# Computational notebook: antibody Fv mutants against a molybdopterin synthase sulfur carrier subunit

Target, molybdopterin synthase sulfur carrier subunit from *Carboxydothermus*: MSNISVQVKVDNFLLKNSLRLKACHEIVEVPELSSISTLLEIIGLNKDLISFVTVNGERKDLAYKLQENDVVAFYPYISGG

Starting design, an antibody Fv (H: heavy chain, L: light chain, each numbered sequentially): VH: QVQLVQSGAEVKKPGSSVKVSCKASGGTFRNSVWSWVRQAPGQGLEWMGWIVPIFGLKNYAQKFQGRVIITADESSNTAYMELNSLKSEDTAVYYCAKSDFGSYSSYSYSPSPYSDIWGQGTMVTVSS VL: DIVLTQTPLSLPVSLGDQASISCRSSQSLLNKFGVNYLHWYLQKPGQSPKLLIYKASNRASGVPDRFSGSGSGTDFTLKISRVEAEDLGVYFCSQSSSKGGRTFGAGTKLELK

The predicted pose of the binder on its target:
């Protein structure tokens, strides 16, 4: 009754490390007022794997409150040496 | 099957408070949105607010801000709605409704099936 | 808040008739991903509302296929292909968009002529 829809974008590495995502681009329903941190819990993706996140192309922190129609892209750490 | 059972009818005086309970007979408590809706006699439906227990999220309709408190108790699988400073216009049947989110089948590319289950309703009569 | 306007408010029918109920929203309920946050409920006398159609066109579990929903954006329709006695009662449209709160239409009473 109170859900919003967002699109989640991940690469193949993050997809394999998600408990619930089935594709690299997926529409996910979350409760209204959910943060990006809440979204990570819902899709079963460990935040420690995330280097940064963008919403509609703009970098956001994990406390950002999601809005209907947001496009959320998660980027993993790229290890240096 | 999941059922929502609400507490019994109440007769209240103006200025008092009422607390209505809504107990689920199973299902996922934490991964649910619990909503409260009321219906005055002969009138339509009016949304009051909701709670998402797993994330501690709540929202109240503006009309009820400051008078309504929605809470949940995981150990008893029960949600509560308390309405304070009762007036005669608060006479209504109060419904709880429960919708699941985040079930393992709910995260497909297509939108998840939308489902809600309603309690039987609790009549609250406010009269002097 | 988003206002939902239902027409008609009363719909007298004979059993076996086709019935059509309209719900118009003051703002679009369609999101960028093609989801319409418009739902239909039936409330029989003395009972709680029951979900019939969710997200404009999807039948809830156990709802007969004589019920269908259509429309998008601001204009939505519920149709019953052949009215049965168990279909009598008050039909509500409801919206769950995050833009304007949660609201309900005033209801349409489906009743025998």
């Amino acid at each position: 009754m109170s859900n919003i829809s967002v699109q989640v974008k991940v690469d193949n590495f993050l997809l394999k490390n998600s408990l619930r995502l089935k594709a690299c681009h997926e529409i996910v329903e979350v409760p209204e007022l959910s943060s990006i941190s809440t979204l990570l819990e819902i899709i079963g993706l460990n935040k420690d794997l995330i280097s940064f996140v963008t919403v509609n192309g703009e970098r956001k922190d994990l406390a950002y409150k999601l809005q209907e129609n947001d496009v959320v892209a998660f980027y993993p750490y790229i290890s240096g040496g | 099957q999941v059922q929502l059972v609400q507490s019994g009818a109440e007769v209240k005086k103006p200025g008092s408070s009422v607390k209505v309970s809504c107990k689920a007979s199973g299902g996922t408590f934490r991964n649910s949105v619990w909503s409260w809706v009321r219906q005055a006699p002969g009138q339509g439906l009016e949304w009051m607010g909701w709670i998402v227990p797993i994330f501690g999220l709540k929202n109240y309709a503006q009309k009820f801000q400051g008078r309504v408190i929605i809470t949940a108790d995981e150990s008893s699988n029960t949600a509560y709605m308390e309405l304070n400073s009762l007036k005669s216009e608060d006479t209504a049947v109060y419904y709880c409704a429960k919708s699941d989110f985040g079930s393992y089948s709910s995260y497909s590319y297509s939108p998840s099936p939308y489902s809600d289950i309603w309690g039987q309703g609790t009549m609250v009569t406010v009269s002097s | 808040d988003i206002v939902l306007t239902q027409t008609p408010l009363s719909l007298p029918v004979s059993l076996g008739d086709q019935a059509s109920i309209s719900c118009r929203s003051s703002q679009s309920l369609l999101n960028k991903f093609g989801v319409n946050y418009l739902h239909w409920y039936l409330q029989k006398p003395g009972q709680s509302p029951k979900l019939l159609i969710y997200k404009a066109s999807n039948r809830a579990s156990g709802v007969p296929d004589r019920f269908s929903g259509s429309g998008s954006g601001t204009d939505f329709t519920l149709k019953i292909s052949r009215v049965e006695a168990e279909d009598l009662g008050v039909y509500f449209c409801s919206q769950s968009s995050s833009k304007g709160g949660r609201t309900f239409g005033a209801g349409t009473k489906l009743e025998l002529k």

Every structure and every binding outcome described here was computed, not measured.

## Mutant 1: H:F55V, H:Y107H, L:F33M

The first mutant carried three replacements. In the starting design, H:F55 in CDR-H2 packed on the target's T38, E41 and I42. L:F33 in CDR-L1 sat against the target's S5, V6, Q7, I27 and N69. H:Y107 in CDR-H3 had no lasting contact.

The result was a large predicted loss, and the starting design remained the working design. The model could not settle on a placement for this mutant, so no new contacts can be read. Valine and methionine both gave up an aromatic ring, which may have weakened the two nonpolar contacts, but the three replacements cannot be separated.

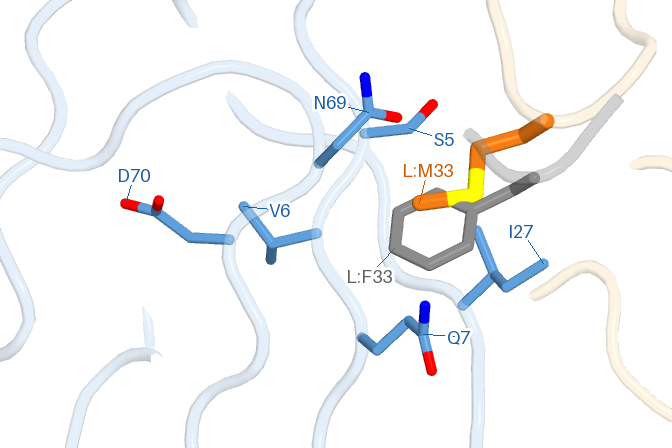
Close-up of L:F33M with the target's S5, V6, Q7, I27, N69 and D70; the old side chain is gray, the new one orange and the target's residues blue. In every panel, a dashed line is a polar contact in that particular model; the text counts only contacts that most of the models share.

## Mutant 2: H:S99E, L:S98R

Both replacements put a charged side chain where a small serine had been. H:S99 in CDR-H3 had only grazed the target's M1, and L:S98 in CDR-L3 had only grazed I4, E32 and E68.

This mutant also took a large predicted loss and was set aside. Its placement was again unresolved. L:R98 would have had acidic neighbors in E32 and E68, so charge alone does not account for the result; the greater size of the new side chains may have been a problem.

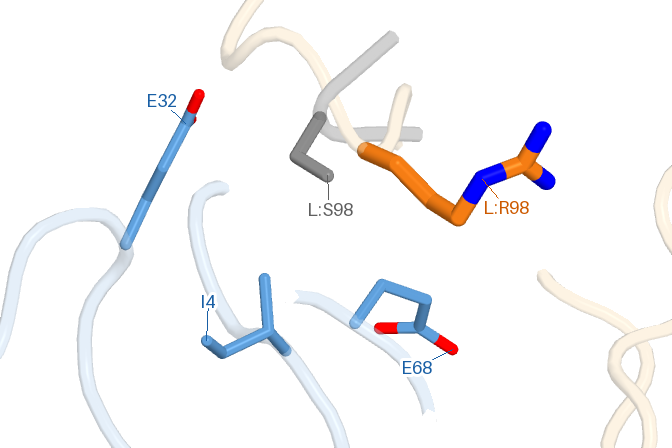
Close-up of L:S98R with the target's I4, E32 and E68.

## Mutant 3: H:S35Q, H:F55W, L:F33D

H:S35 in CDR-H1 made no lasting contact with the target. H:F55 still packed on T38, E41 and I42, and was exchanged for a larger aromatic residue. L:F33, against S5, V6, Q7, I27 and N69, was exchanged for an acid.

The prediction was another large loss, with the working design unchanged and no reliable placement for the mutant. A negative charge at L:33 probably suited the nonpolar V6 and I27 poorly, though the other two replacements may have contributed.

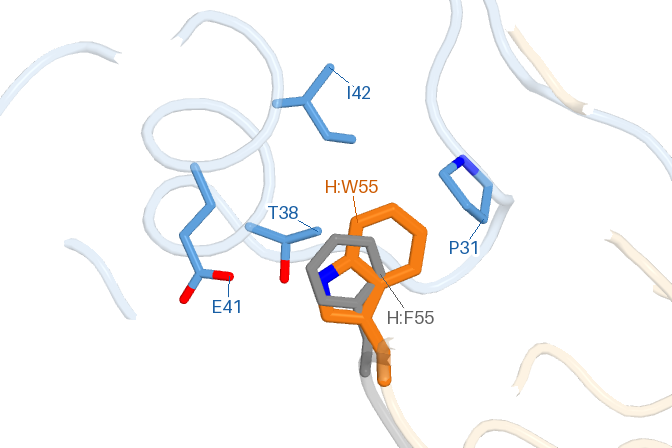
Close-up of H:F55W with the target's P31, T38, E41 and I42.

## Mutant 4: H:S35F, L:R102K

H:S35, without lasting contact, was replaced by phenylalanine. L:R102 in CDR-L3, which only brushed the target's M1 and S2, was replaced by lysine, keeping the positive charge.

This brought a predicted gain, and the mutant became the working design. L:K102 now packed on S2 and formed a salt bridge with E32, while H:F35 merely grazed M1. H:Y114 lost its packing on M1. The new charge pairing is a plausible source of the gain, but the two replacements were not tested apart.

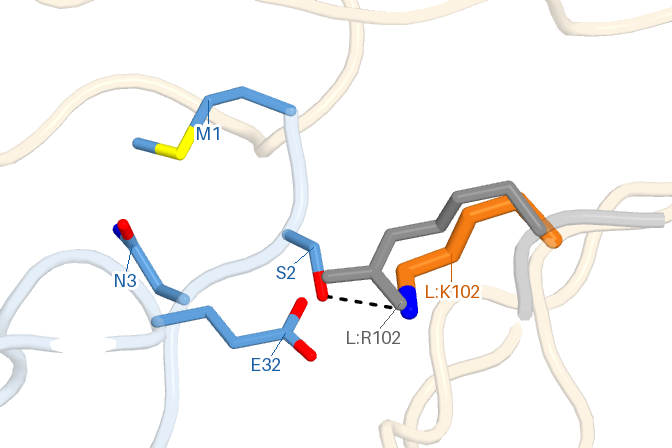
Close-up of L:R102K with the target's M1, S2, N3 and E32.

## Mutant 5: H:F55Y, H:F101L, L:S96R

H:F55 kept its place on T38, E41 and I42 and was replaced by tyrosine. H:F101 in CDR-H3, packed on P31, became leucine. L:S96 in CDR-L3, which had just touched M1, became arginine.

The outcome was a predicted loss, and both replacements from mutant 4 stayed in place without these additions. Yet H:Y55 and H:L101 kept the contacts of the residues they replaced. L:R96 even added packing on S2, N3 and I4, a hydrogen bond to the backbone of N3 and a salt bridge with E68, and H:L57 gained packing on P31. The contacts do not explain the loss.

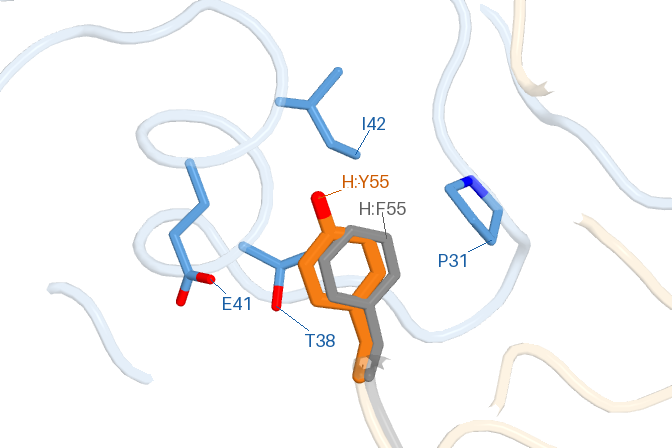
Close-up of H:F55Y with the target's P31, T38, E41 and I42.

## Mutant 6: H:Y107L

This single replacement exchanged an aromatic residue in CDR-H3 for a smaller nonpolar one. H:Y107 had only skimmed the target's K22.

There was no clear predicted gain or loss, and the working design was kept. H:L107 had no lasting contact, while L:S98 picked up packing on E32. With so little contact at H:107 before or after, a neutral result was unsurprising.

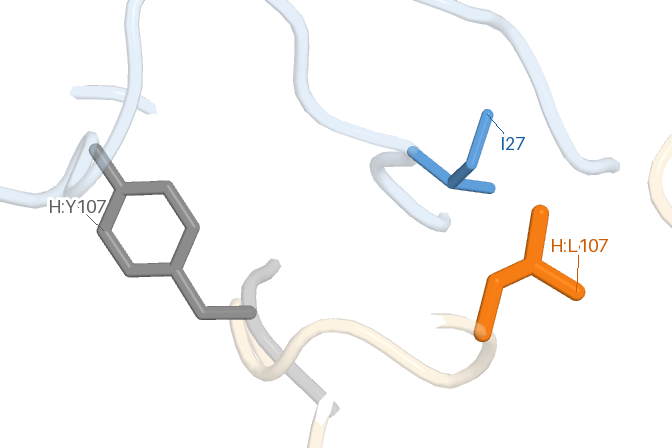
Close-up of H:Y107L with the target's I27, the old binder laid onto the new pose.

## Mutant 7: H:S103R, H:S106I

Two serines in CDR-H3 were replaced. H:S103 had touched the target's R20 only lightly, and H:S106 had no lasting contact.

Again the prediction showed neither gain nor loss worth acting on, and neither replacement was carried forward. H:R103 held no lasting contact, perhaps because its positive charge matched that of R20. H:I106 packed on R20, but that did not translate into a predicted gain.

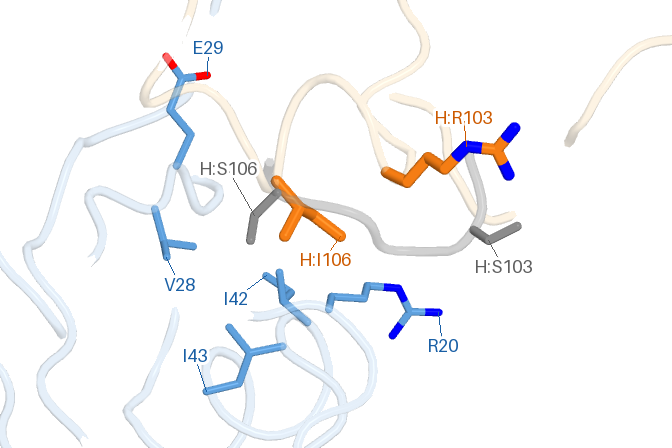
Close-up of H:S106I and H:S103R with the target's R20, V28, E29, I42 and I43.

## Mutant 8: H:G102L

H:G102 in CDR-H3 had no side chain to offer and no lasting contact with the target. Leucine was the only replacement.

It gave a predicted gain and was carried forward. H:L102 packed on the target's R20. Because nothing else changed, the gain belongs to this replacement; leucine probably supplied nonpolar surface against the carbon chain of R20.

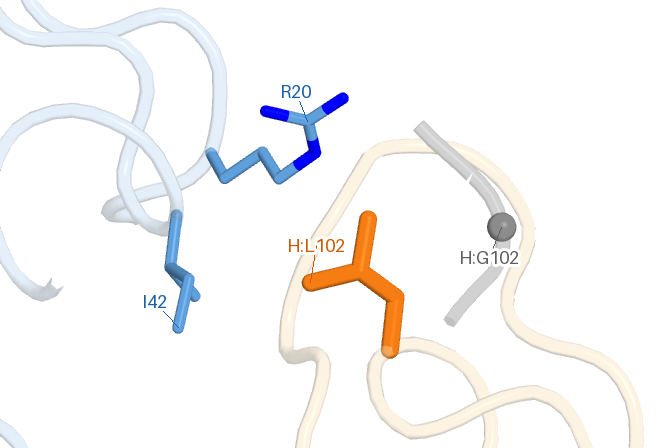
Close-up of H:G102L with the target's R20 and I42, the old binder laid onto the new pose.

## Mutant 9: H:Y107F, H:Y109V, L:Y37S

In the working design, H:Y107 now packed on the target's E26 and I27, and H:Y109 grazed K22. L:Y37 in CDR-L1 hydrogen-bonded to S5, including its backbone, and to E68, on which it also packed.

A large predicted loss followed, and the mutant was dropped. H:F107 moved to E29, H:V109 had no lasting contact, and H:L102 lost its packing on R20. L:S37 made no lasting contact at all. Serine was probably too small to replace tyrosine's reach and hydrogen bonds, though the other replacements share the result.

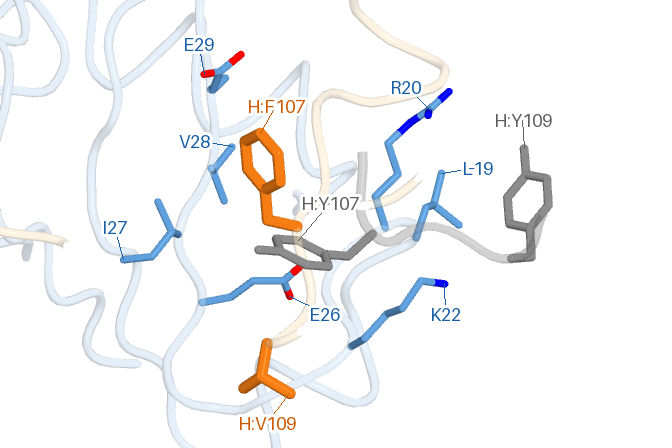
Close-up of H:Y107F and H:Y109V with the target's L19, R20, K22, E26, I27, V28 and E29.

## Mutant 10: H:V33L, H:Y107L, L:S97L

H:V33 in CDR-H1 and L:S97 in CDR-L3 had no lasting contacts, while H:Y107 packed on E26 and I27. All three became leucine.

The mutant showed a predicted gain and became the working design. H:L33 packed on S2, and H:L107 packed on R20, L21, V28 and I43; L:L97 still touched nothing lastingly. H:S106 gained a backbone hydrogen bond to K22 and another hydrogen bond to E26, and L:H39 packed on M1. Nonpolar matching at V28 and I43 may have helped, but H:Y107L alone had been neutral in an earlier background, so the credit stays shared.

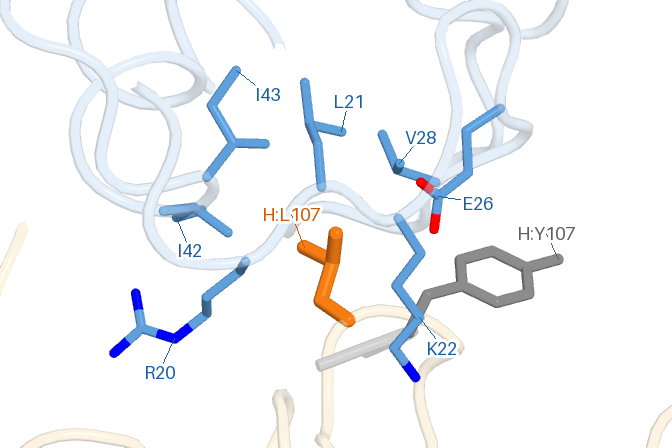
Close-up of H:Y107L with the target's R20, L21, K22, E26, V28, I42 and I43.

## Mutant 11: H:S103G, L:K102R

H:S103 had no lasting contact. L:K102 packed on S2 and held its salt bridge with E32; arginine kept the positive charge.

This was a predicted loss, so the working design kept serine and lysine. H:G103 formed a backbone-to-backbone hydrogen bond with E29, and L:R102 hydrogen-bonded to the backbone of M1. In exchange, L:102 lost its packing on S2 and its salt bridge, H:L107 lost V28 and I43, and H:S106 lost its backbone bond to K22. Those losses plausibly outweighed the gains, but neither replacement can be singled out.

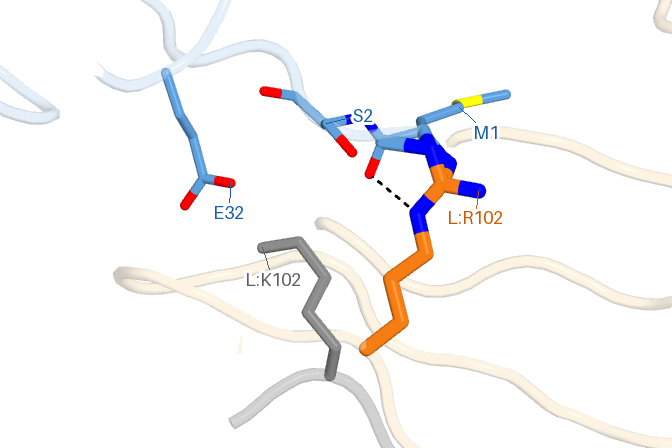
Close-up of L:K102R with the target's M1, S2 and E32.

## Mutant 12: H:F55L

Here H:F55, packed on T38, E41 and I42, was replaced alone, by a smaller nonpolar residue without a ring.

The result was a large predicted loss, and phenylalanine stayed. H:L55 reached only T38, and the whole binder shifted on the target. H:L33 lost S2, H:L57 lost L33, and H:S106 lost its backbone bond to K22; L:L97 gained packing on E68. The smaller side chain likely could not cover what the aromatic ring had covered.

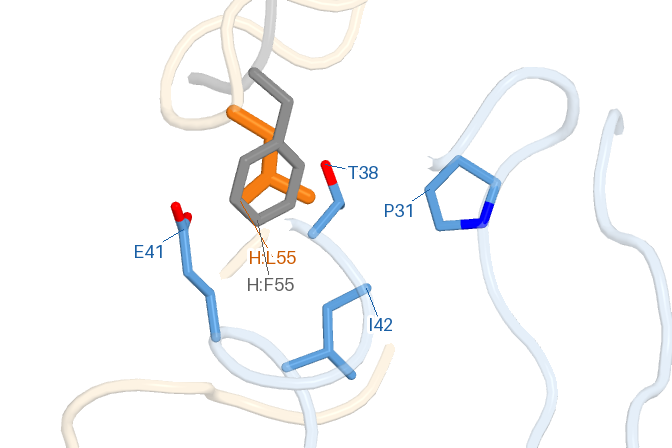
Close-up of H:F55L with the target's P31, T38, E41 and I42.

## Mutant 13: H:I54R, H:D116E, L:K102R

H:I54 in CDR-H2 and H:D116 in CDR-H3 had no lasting contacts. L:K102 again packed on S2 and paired with E32, and again became arginine.

The prediction was a gain, and all three replacements were carried forward. H:R54 formed a salt bridge with E41, H:E116 grazed M1, and L:R102 kept both of lysine's contacts. H:L107 added a backbone hydrogen bond to R20, on which H:Y109 now packed. The new opposite-charge pair at E41 is a likely contributor, not an isolated cause.

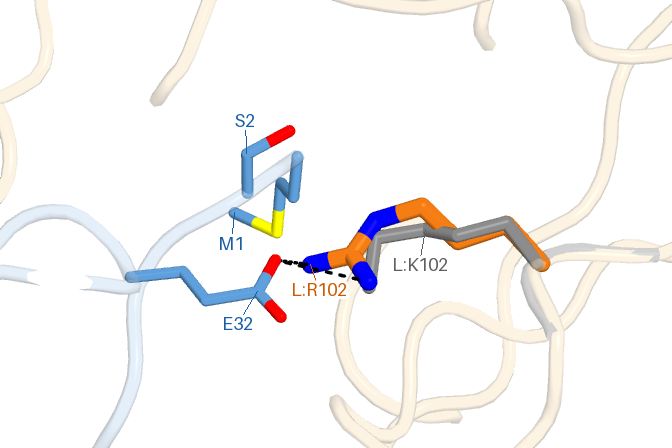
Close-up of L:K102R with the target's M1, S2 and E32.

## Mutant 14: H:F55Y, H:L107D, L:F33R

H:F55 and L:F33 held their usual nonpolar contacts. H:L107 packed on R20, V28 and I43 and made a backbone hydrogen bond to R20. The replacements were a tyrosine and two charged residues.

A large predicted loss left the working design as it was, with no dependable placement for the mutant. Charges at H:107 and L:33 probably fitted poorly beside V28, I43, V6 and I27.

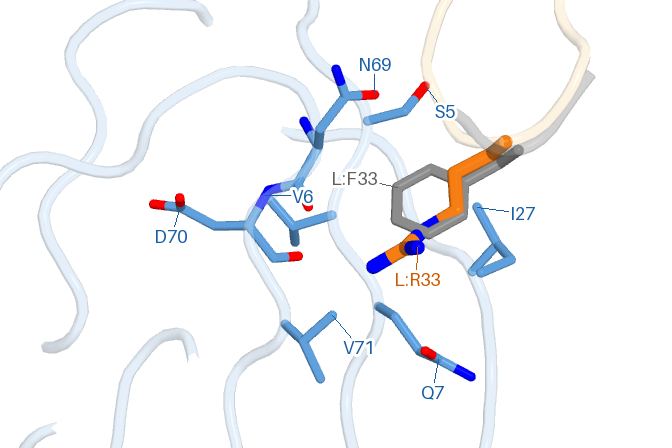
Close-up of L:F33R with the target's S5, V6, Q7, I27, N69, D70 and V71, the mutant laid onto the earlier design's pose.

## Mutant 15: H:L57V, L:Y37S, L:Y54L

H:L57 in CDR-H2 packed on the target's L33. L:Y37 held its hydrogen bonds to S5 and E68, and L:Y54, a framework residue, packed on M1.

The mutant suffered a large predicted loss and was not kept. Its placement was unresolved. Losing the polar, aromatic side chain at L:37 may have mattered, as in mutant 9, but the three replacements remain entangled.

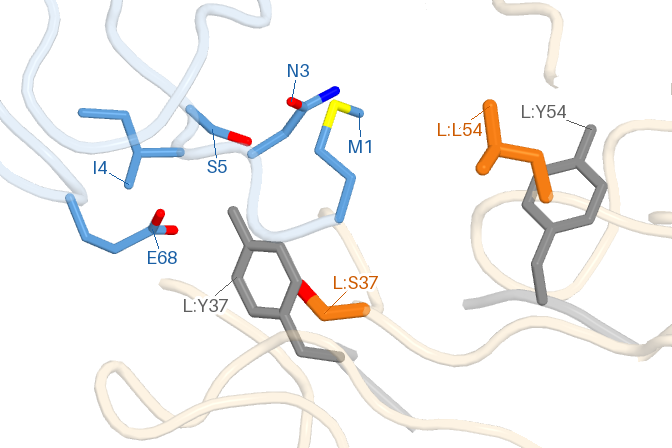
Close-up of L:Y37S and L:Y54L with the target's M1, N3, I4, S5 and E68.

## The final design

Mutant 13 was the overall best, with a large predicted gain over the start. It differed by H:V33L, H:S35F, H:I54R, H:G102L, H:Y107L, H:D116E and L:S97L. L:102 had returned to its original arginine, now paired with E32.

Final design: VH: QVQLVQSGAEVKKPGSSVKVSCKASGGTFRNSLWFWVRQAPGQGLEWMGWIVPRFGLKNYAQKFQGRVIITADESSNTAYMELNSLKSEDTAVYYCAKSDFLSYSSLSYSPSPYSEIWGQGTMVTVSS VL: DIVLTQTPLSLPVSLGDQASISCRSSQSLLNKFGVNYLHWYLQKPGQSPKLLIYKASNRASGVPDRFSGSGSGTDFTLKISRVEAEDLGVYFCSQSLSKGGRTFGAGTKLELK

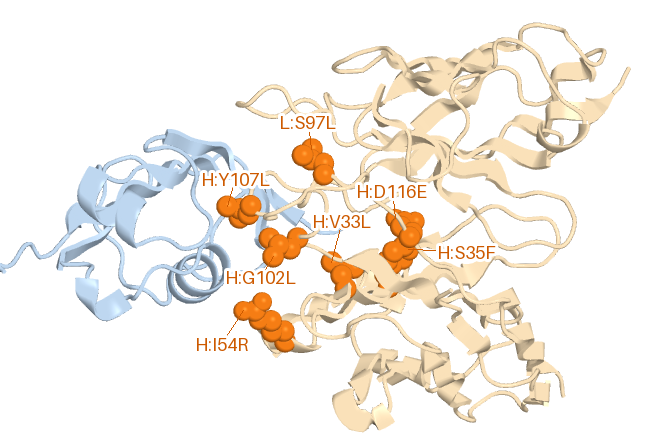
The whole final complex, target pale blue and binder pale orange, with the side chains that differ from the start as orange spheres.

## What this target wants from a binder

The predictions favor phenylalanine at H:55, against T38, E41 and I42. Leucine alone brought a large predicted loss; valine, tryptophan and tyrosine also appeared only in losing mutants, though always with other replacements.

They also favor keeping phenylalanine at L:33, beside V6 and I27, and tyrosine at L:37, bonded to S5 and E68. Methionine, aspartate and arginine at L:33, and serine at L:37, all came with large predicted losses, but never alone.

In CDR-H3, leucine at H:102 has the clearest support, packing on R20. Leucine at H:107 suits V28 and I43 in the final design, but its benefit depended on its surroundings; aspartate there is best avoided.

Positive charge is favored where it can meet an acid: H:R54 with E41, and lysine or arginine at L:102 with E32. The evidence is shared with other replacements, and arginine at L:102 appeared in both a gain and a loss. Charge is no general remedy: arginine at L:96 or L:98 came with predicted losses despite nearby acids. An added contact is worth pursuing only if the rest of the interface holds.